Engineer: The target is a phosphoesterase from Enterococcus, and the binder is a nanobody.

Target sequence: MKALIVSDSHGATEELQLLRQRYEGIVDVMLHCGDSELPEDHPALQGFQVVNGNRDLYGSTFQEEYLNEIKGTTIYMVHGHWHGIKYSFKKVANRAKELNATIVCFGHSHVREASMVDQVLCINPGSFRFPKRYLEKSYVILTCDEHTNIVRFYDEKHKEINKFEISK

Starting nanobody: QVQLVESGGGLVQAEGSLRLSCLVSGDVNSLNDIGWYRQAPGKQREFVARINFLDRTKYADSVRGRFTISKDNSKKTLYLQMGSLQPEDTAVYYCRLNYAQPYWGQGTQVTVSS

A model of the two together, with the target as the first chain:
């Protein structure tokens, strides 16, 4: 299973559309963790699964939570603004466990990170427009195979900047 | 392959009621994010209603209070109960499932006569 994960694009419309075009048809799922500040039918979001963020106030039709099993991997996604993710990932990880998800994706903090919390792989792709703590705007390509999960962070020029690899 | 087939459309008089169904087939275990959209002649397709894996619902303002979305995971079927129908509700109604990617049905025509 291969996933594109992006978050907190805050109206970086042209850049998001180019990212979509780069990965559509290549990945199994395209995930946007919220604060796109775009309407659901916007071309830049075509093919993305999108959750509502705290800045998505303009008639948003997005769901608050996403859950699906894709090629044997169960992924949970929220924006994280109600989950205290700036202080701890334990709440979102516990929620993922309740939903039988092994992976949770979120945003809100604009701080990219990948870590294991209570047997759940927690992924924040950072902000595609306004990164915090780090200089780079970022997104993630997640690769899950039978034995490993690999989280690759890329900058807006599509250069790999970090990797997190964990055995299943 | 995932397939969506809408049914239950037709011609109805204003203030009437209609129930739409969308049957989902293929390799899908649960209807975790599924909804209804519609397109009137000469207009862009617009959101009507959606329901998630927690049975939480969202409605367009134009249909809130008149339409009710529901689903039955065991039958892989989405429903739209439409009440107090008006001529402006005339459209092709589409089912959309958000899974690995968005999947669309072919649509069912709803025509509301005055």
């Amino acid at each position: 299973m291969k996933a594109l994960i992006v978050s907190d694009s805050h109206g970086a419309t042209e850049e998001l559309q180019l990212l979509r075009q780069r990965y559509e048809g290549i990945v199994d799922v395209m995930l946007h963790c919220g604060d796109s500040e775009l309407p659901e039918d916007h071309p830049a979001l075509q093919g993305f699964q999108v959750v509502n963020g705290n800045r998505d106030l303009y008639g948003s039709t997005f769901q608050e939570e996403y859950l699906n099993e894709i090629k044997g991997t169960t992924i949970y996604m929220v924006h994280g603004h109600w989950h205290g993710i700036k202080y701890s990932f334990k709440k979102v990880a516990n929620r993922a466990k309740e939903l039988n998800a092994t992976i949770v994706c979120f945003g809100h903090s604009h701080v990219r990170e990948a870590s294991m919390v209570d047997q759940v792989l927690c992924i924040n792709p950072g902000s595609f427009r306004f990164p915090k703590r780090y200089l780079e705007k970022s997104y993630v390509i997640l690769t899950c195979d039978e034995h490993t999960n690999i989280v690759r962070f890329y900058d807006e020029k599509h250069k790999e900047i970090n990797k997190f690899e964990i055995s299943k | 392959q995932v397939q969506l087939v809408e049914s239950g459309g037709g011609l109805v008089q204003a203030e009437g009621s209609l129930r739409l169904s969308c049957l989902v087939s293929g390799d899908v275990n649960s209807l975790n994010d599924i909804g209804w959209y519609r397109q009137a002649p000469g207009k862009q397709r617009e959101f009507v209603a959606r329901i998630n894996f927690l049975d939480r619902t969202k409605y367009a303002d134009s249909v809130r209070g008149r339409f009710t979305i529901s689903k039955d995971n065991s039958k892989k079927t989405l429903y739209l109960q439409m009440g107090s129908l008006q001529p402006e509700d005339t459209a092709v109604y589409y089912c959309r499932l958000n899974y690995a990617q968005p999947y669309w049905g072919q649509g069912t025509q709803v025509t509301v006569s005055s």

Where is the site?

Analyst: It centres on the target's Y66 to I70 strand and the stretch before it, including T61 and Q63, with E40 and L99 also involved. Numbering is sequential along each chain, not by an antibody scheme. Every structure and binding effect we discuss is a computational prediction, not a measurement.

Engineer: Take each replacement in the binder against the parent sequence, the best design so far. Does binding go down after F53A?

Analyst: Yes, predicted binding drops sharply. F53 in CDR2 rests against the target's E65, Y66, L67 and L99. With alanine, the design has no reliable placement, probably because a methyl group cannot cover that partly hydrophobic patch.

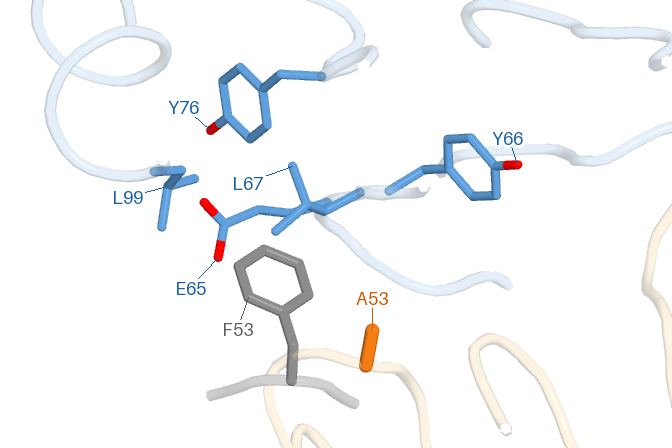
F53A beside target E65, Y66, L67, Y76 and L99, with the old side chain gray, the new one orange and target residues blue. The close-ups each come from a single predicted structure, whose polar contacts are dashed; the text goes by what most predictions agree on, which may be fewer bonds.

Engineer: Does Y99H make the binder stick better?

Analyst: No, it makes predicted binding much worse. Y99 in CDR3 lies against target N68 and hydrogen-bonds to the E69 backbone, while its own backbone bonds to target Y66. Histidine leaves the binding mode uncertain; its smaller ring may lack the reach.

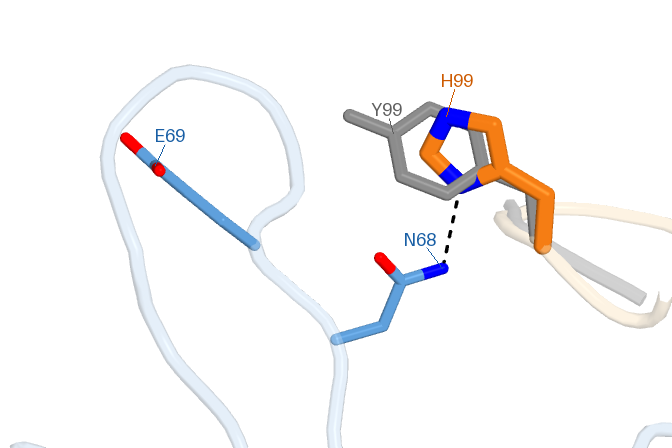
Y99H with target N68 and E69.

Engineer: What does Y99R do to binding?

Analyst: It greatly weakens modelled binding, and no convincing complex emerges. Arginine has length and hydrogen-bond donors, but a flexible, charged chain is probably a poor substitute for a ring against target N68.

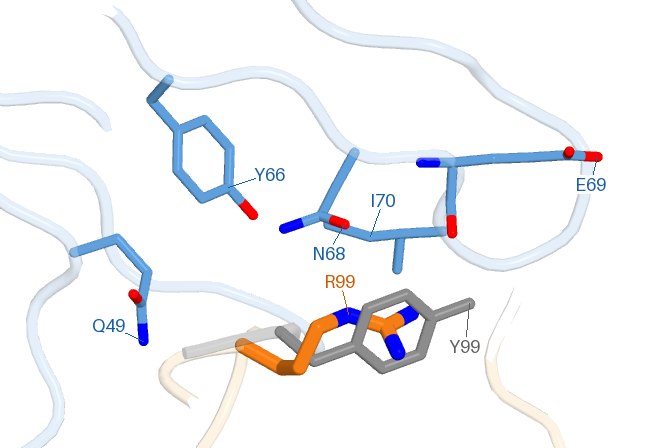
Y99R laid onto the parent's pose, with target Q49, Y66, N68, E69 and I70.

Engineer: Does binding fall with Y99M?

Analyst: Yes, it is predicted to fall steeply, again without a dependable placement. Methionine offers hydrophobic bulk, but presumably cannot reproduce tyrosine's flat packing or its bond to the target's E69 backbone.

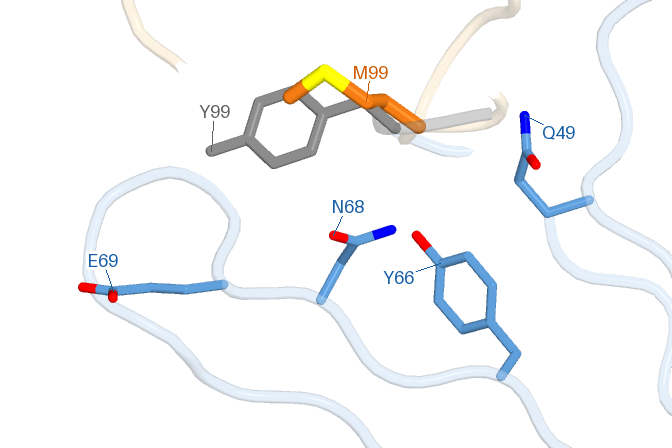
Y99M laid onto the parent's pose, with target Q49, Y66, N68 and E69.

Engineer: Does N52Q improve the grip?

Analyst: No, expected binding is far worse. N52 in CDR2 sits against target Q63, whereas the glutamine design finds no clear position. The amide is retained, so the extra length may be the problem.

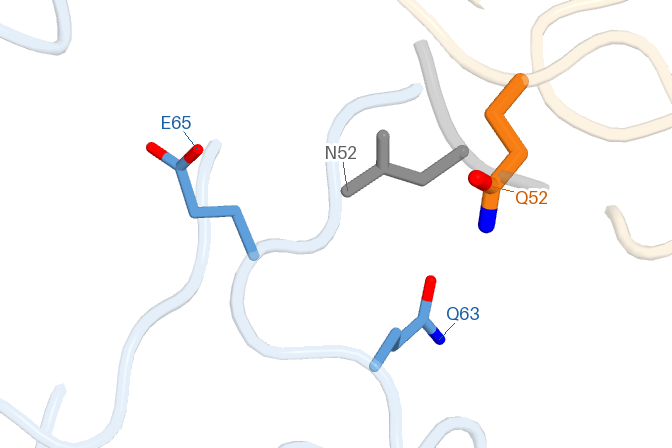
N52Q with target Q63 and E65.

Engineer: How does R50H affect binding?

Analyst: It weakens predicted binding severely. R50 in CDR2 forms a salt bridge with target E40, bonds to the T61 backbone and leans on Q63. Histidine, shorter and mostly neutral, probably cannot span these partners, and the docking becomes uncertain.

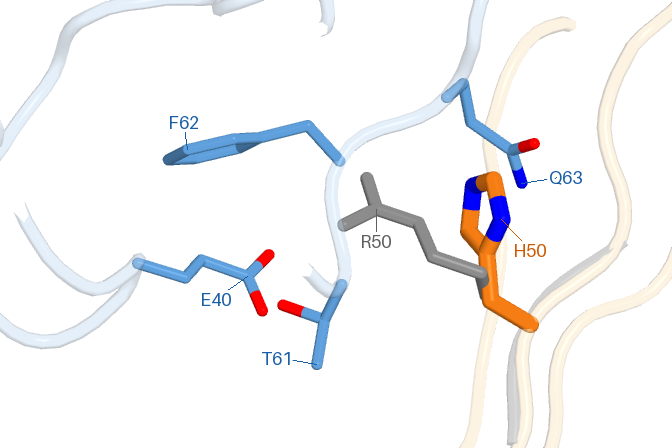
R50H laid onto the parent's pose, with target E40, T61, F62 and Q63.

Engineer: Does binding go down after L54E?

Analyst: No, predicted binding goes up instead, by a lot. L54 in CDR2 only grazes target E65 and R95, while glutamate makes a salt bridge with R95. That pairing apparently outweighs both the nearby negative charge of E65 and the loss of binder N29's hydrogen bond to target E69. This design becomes the parent sequence.

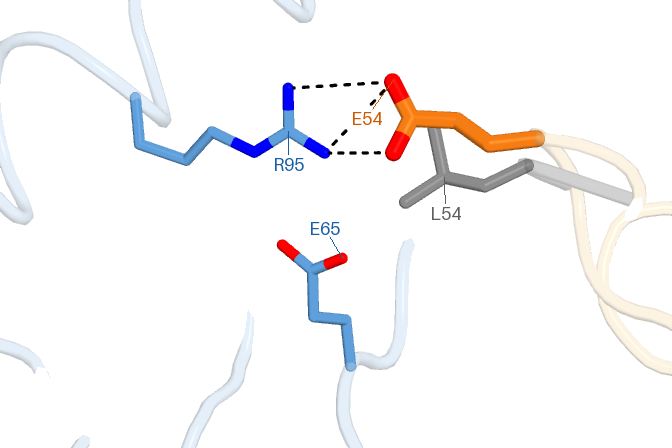
L54E with target E65 and R95.

Engineer: Does adding K58T make it stick better?

Analyst: No, computed binding is worse. K58 in CDR2 bonds to the target backbone at S60 and F62 and pairs with E64. Threonine, likely too short, keeps no lasting contact. Binder N32 also loses its bond to target N68, R50 its salt bridge to target E40, and A100 its packing against target I70.

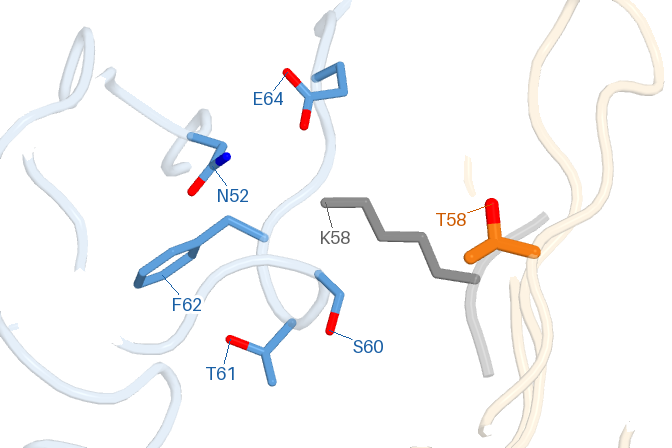
K58T with target N52, S60, T61, F62 and E64.

Engineer: What does R96H do?

Analyst: It strongly weakens predicted binding. R96 in CDR3 forms a salt bridge with target E40, while histidine has no consistent partner. That carboxylate seems to need a long, positive side chain here.

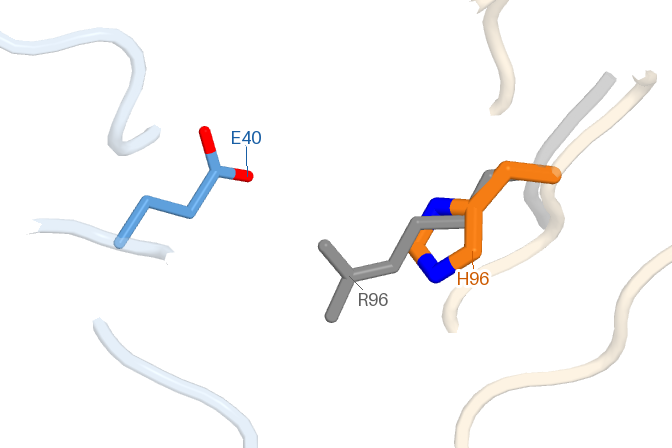
R96H with target E40.

Engineer: Does binding drop with Y99L?

Analyst: Yes, the predicted drop is large. Leucine keeps the backbone bond to target Y66 but gives up tyrosine's contacts with N68 and E69. Binder N32 and N98 lose their bonds to target N68, and P102 leaves target G47. New packing, of binder K58 against target F62 and A100 against target V29, evidently does not compensate.

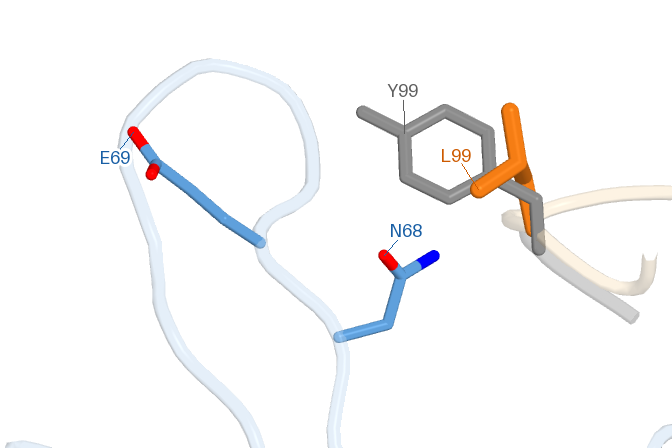
Y99L with target N68 and E69.

Engineer: Does N98P help the binder hold on?

Analyst: No, modelled binding is much worse, with no trustworthy arrangement. N98 in CDR3 touches target Q49 and bonds through its backbone to N68. Proline lacks a backbone NH and restricts the loop's shape, either of which could disrupt that pairing.

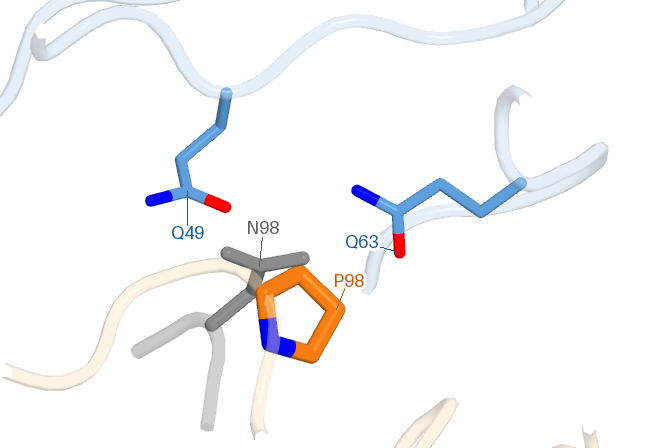
N98P with target Q49 and Q63.

Engineer: What is the effect of R50S?

Analyst: Predicted binding weakens greatly, and the binder's position is unresolved. Like histidine, serine probably falls short of arginine's reach to target E40, T61 and Q63.

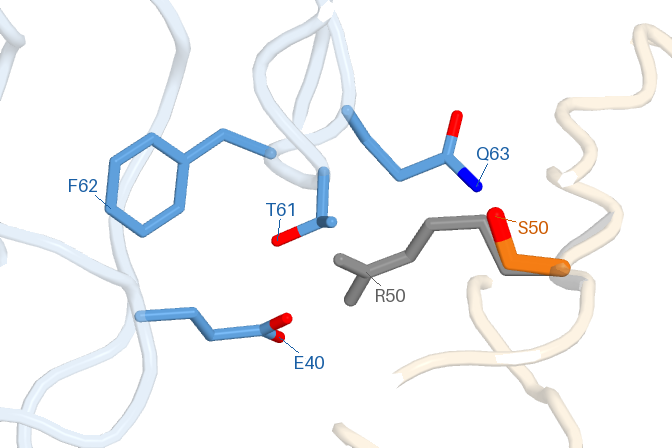
R50S laid onto the parent's pose, with target E40, T61, F62 and Q63.

Engineer: Does F53H lower binding?

Analyst: Yes, computed binding falls a long way. In the parent sequence, F53 covers target E65, L67 and L99; with histidine, no clear complex is predicted. A ring alone seems insufficient when it is smaller and more polar and faces leucines.

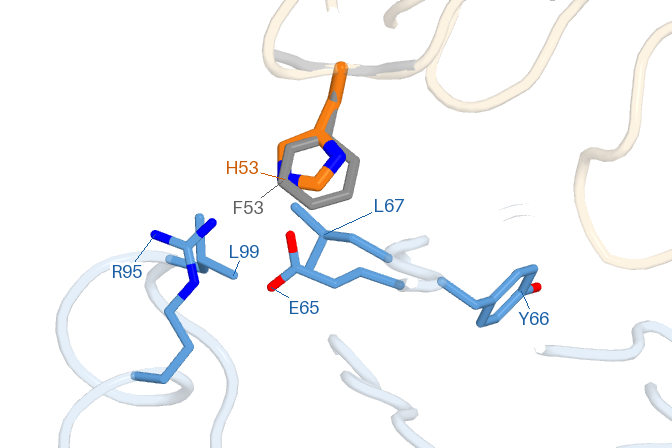
F53H laid onto the parent's pose, with target E65, Y66, L67, R95 and L99.

Engineer: Does N98H make it stick better?

Analyst: No, expected binding is far worse. Asparagine's contacts with target Q49 and N68 give way to an uncertain placement. Histidine keeps the backbone NH, so side-chain fit probably matters here too.

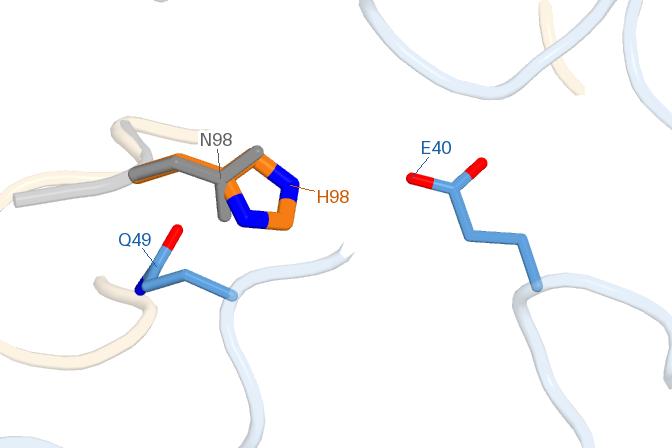
N98H with target E40 and Q49.

Engineer: What does F53S do to binding?

Analyst: It sharply weakens predicted binding, leaving no credible docking. Serine is small and polar, and like alanine and histidine it presumably cannot supply phenylalanine's broad nonpolar surface against target L67 and L99.

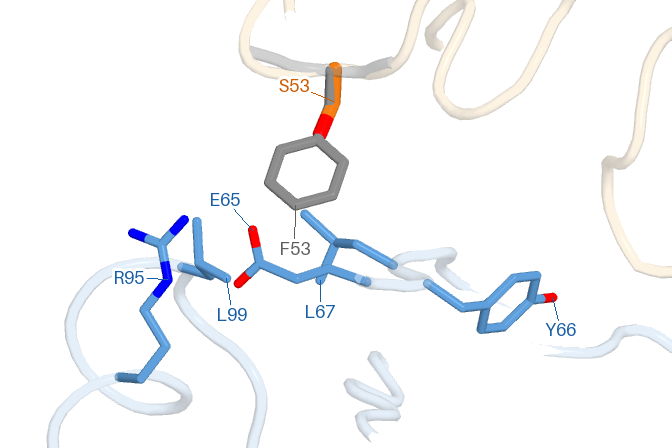
F53S laid onto the parent's pose, with target E65, Y66, L67, R95 and L99.

Engineer: Does binding go down after D33Q?

Analyst: No, it is predicted to rise. D33 in CDR1 touches and hydrogen-bonds to target Q63. Glutamine still touches Q63, but also meets Y66 and bonds to N68, suggesting that a longer, neutral side chain reaches the strand better.

Binder N29 gains a bond to the target's E69 backbone, R50 to its F62 backbone, and N98 to its Q63. In exchange, binder N32 loses its bond to N68, R50 its salt bridge to E40, and K58 its bond to the F62 backbone. The replacement is kept.

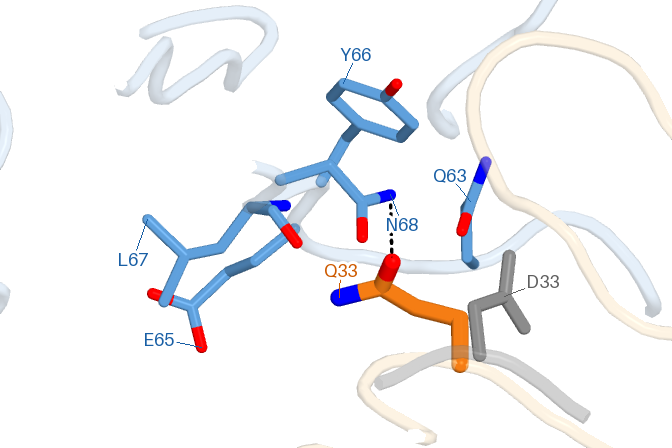
D33Q with target Q63, E65, Y66, L67 and N68.

Engineer: Which design is best overall?

Analyst: D33Q/L54E, with far better predicted binding than the start and a confidently modelled interface.

Its sequence: QVQLVESGGGLVQAEGSLRLSCLVSGDVNSLNQIGWYRQAPGKQREFVARINFEDRTKYADSVRGRFTISKDNSKKTLYLQMGSLQPEDTAVYYCRLNYAQPYWGQGTQVTVSS

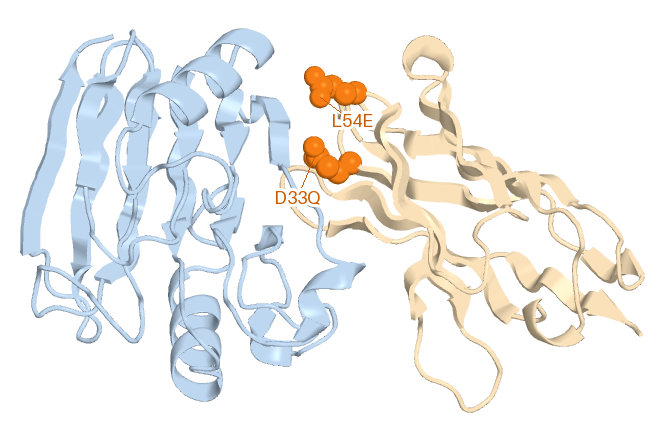
The whole final complex, with the target pale blue, the binder pale orange and the D33Q/L54E side chains as orange spheres.

Engineer: So what does this target want from a binder?

Analyst: The predictions favor large aromatics along the target strand: binder F53 against L67 and L99, and Y99 against N68 and I70, with N98 and Y99 supplying backbone hydrogen bonds. They favor long, positive side chains at binder R96, facing target E40, and at R50 and K58, reaching the target backbone from S60 to F62. The gains come from glutamate at binder position 54, opposite target R95, and glutamine at 33, reaching target Y66 and N68.

They disfavor smaller or nonaromatic residues at binder positions 53 and 99, shortening those positive side chains, lengthening N52, and proline or histidine at 98. Many of those designs have no reliable modelled structure, so the reasons remain inferences from the parent's contacts.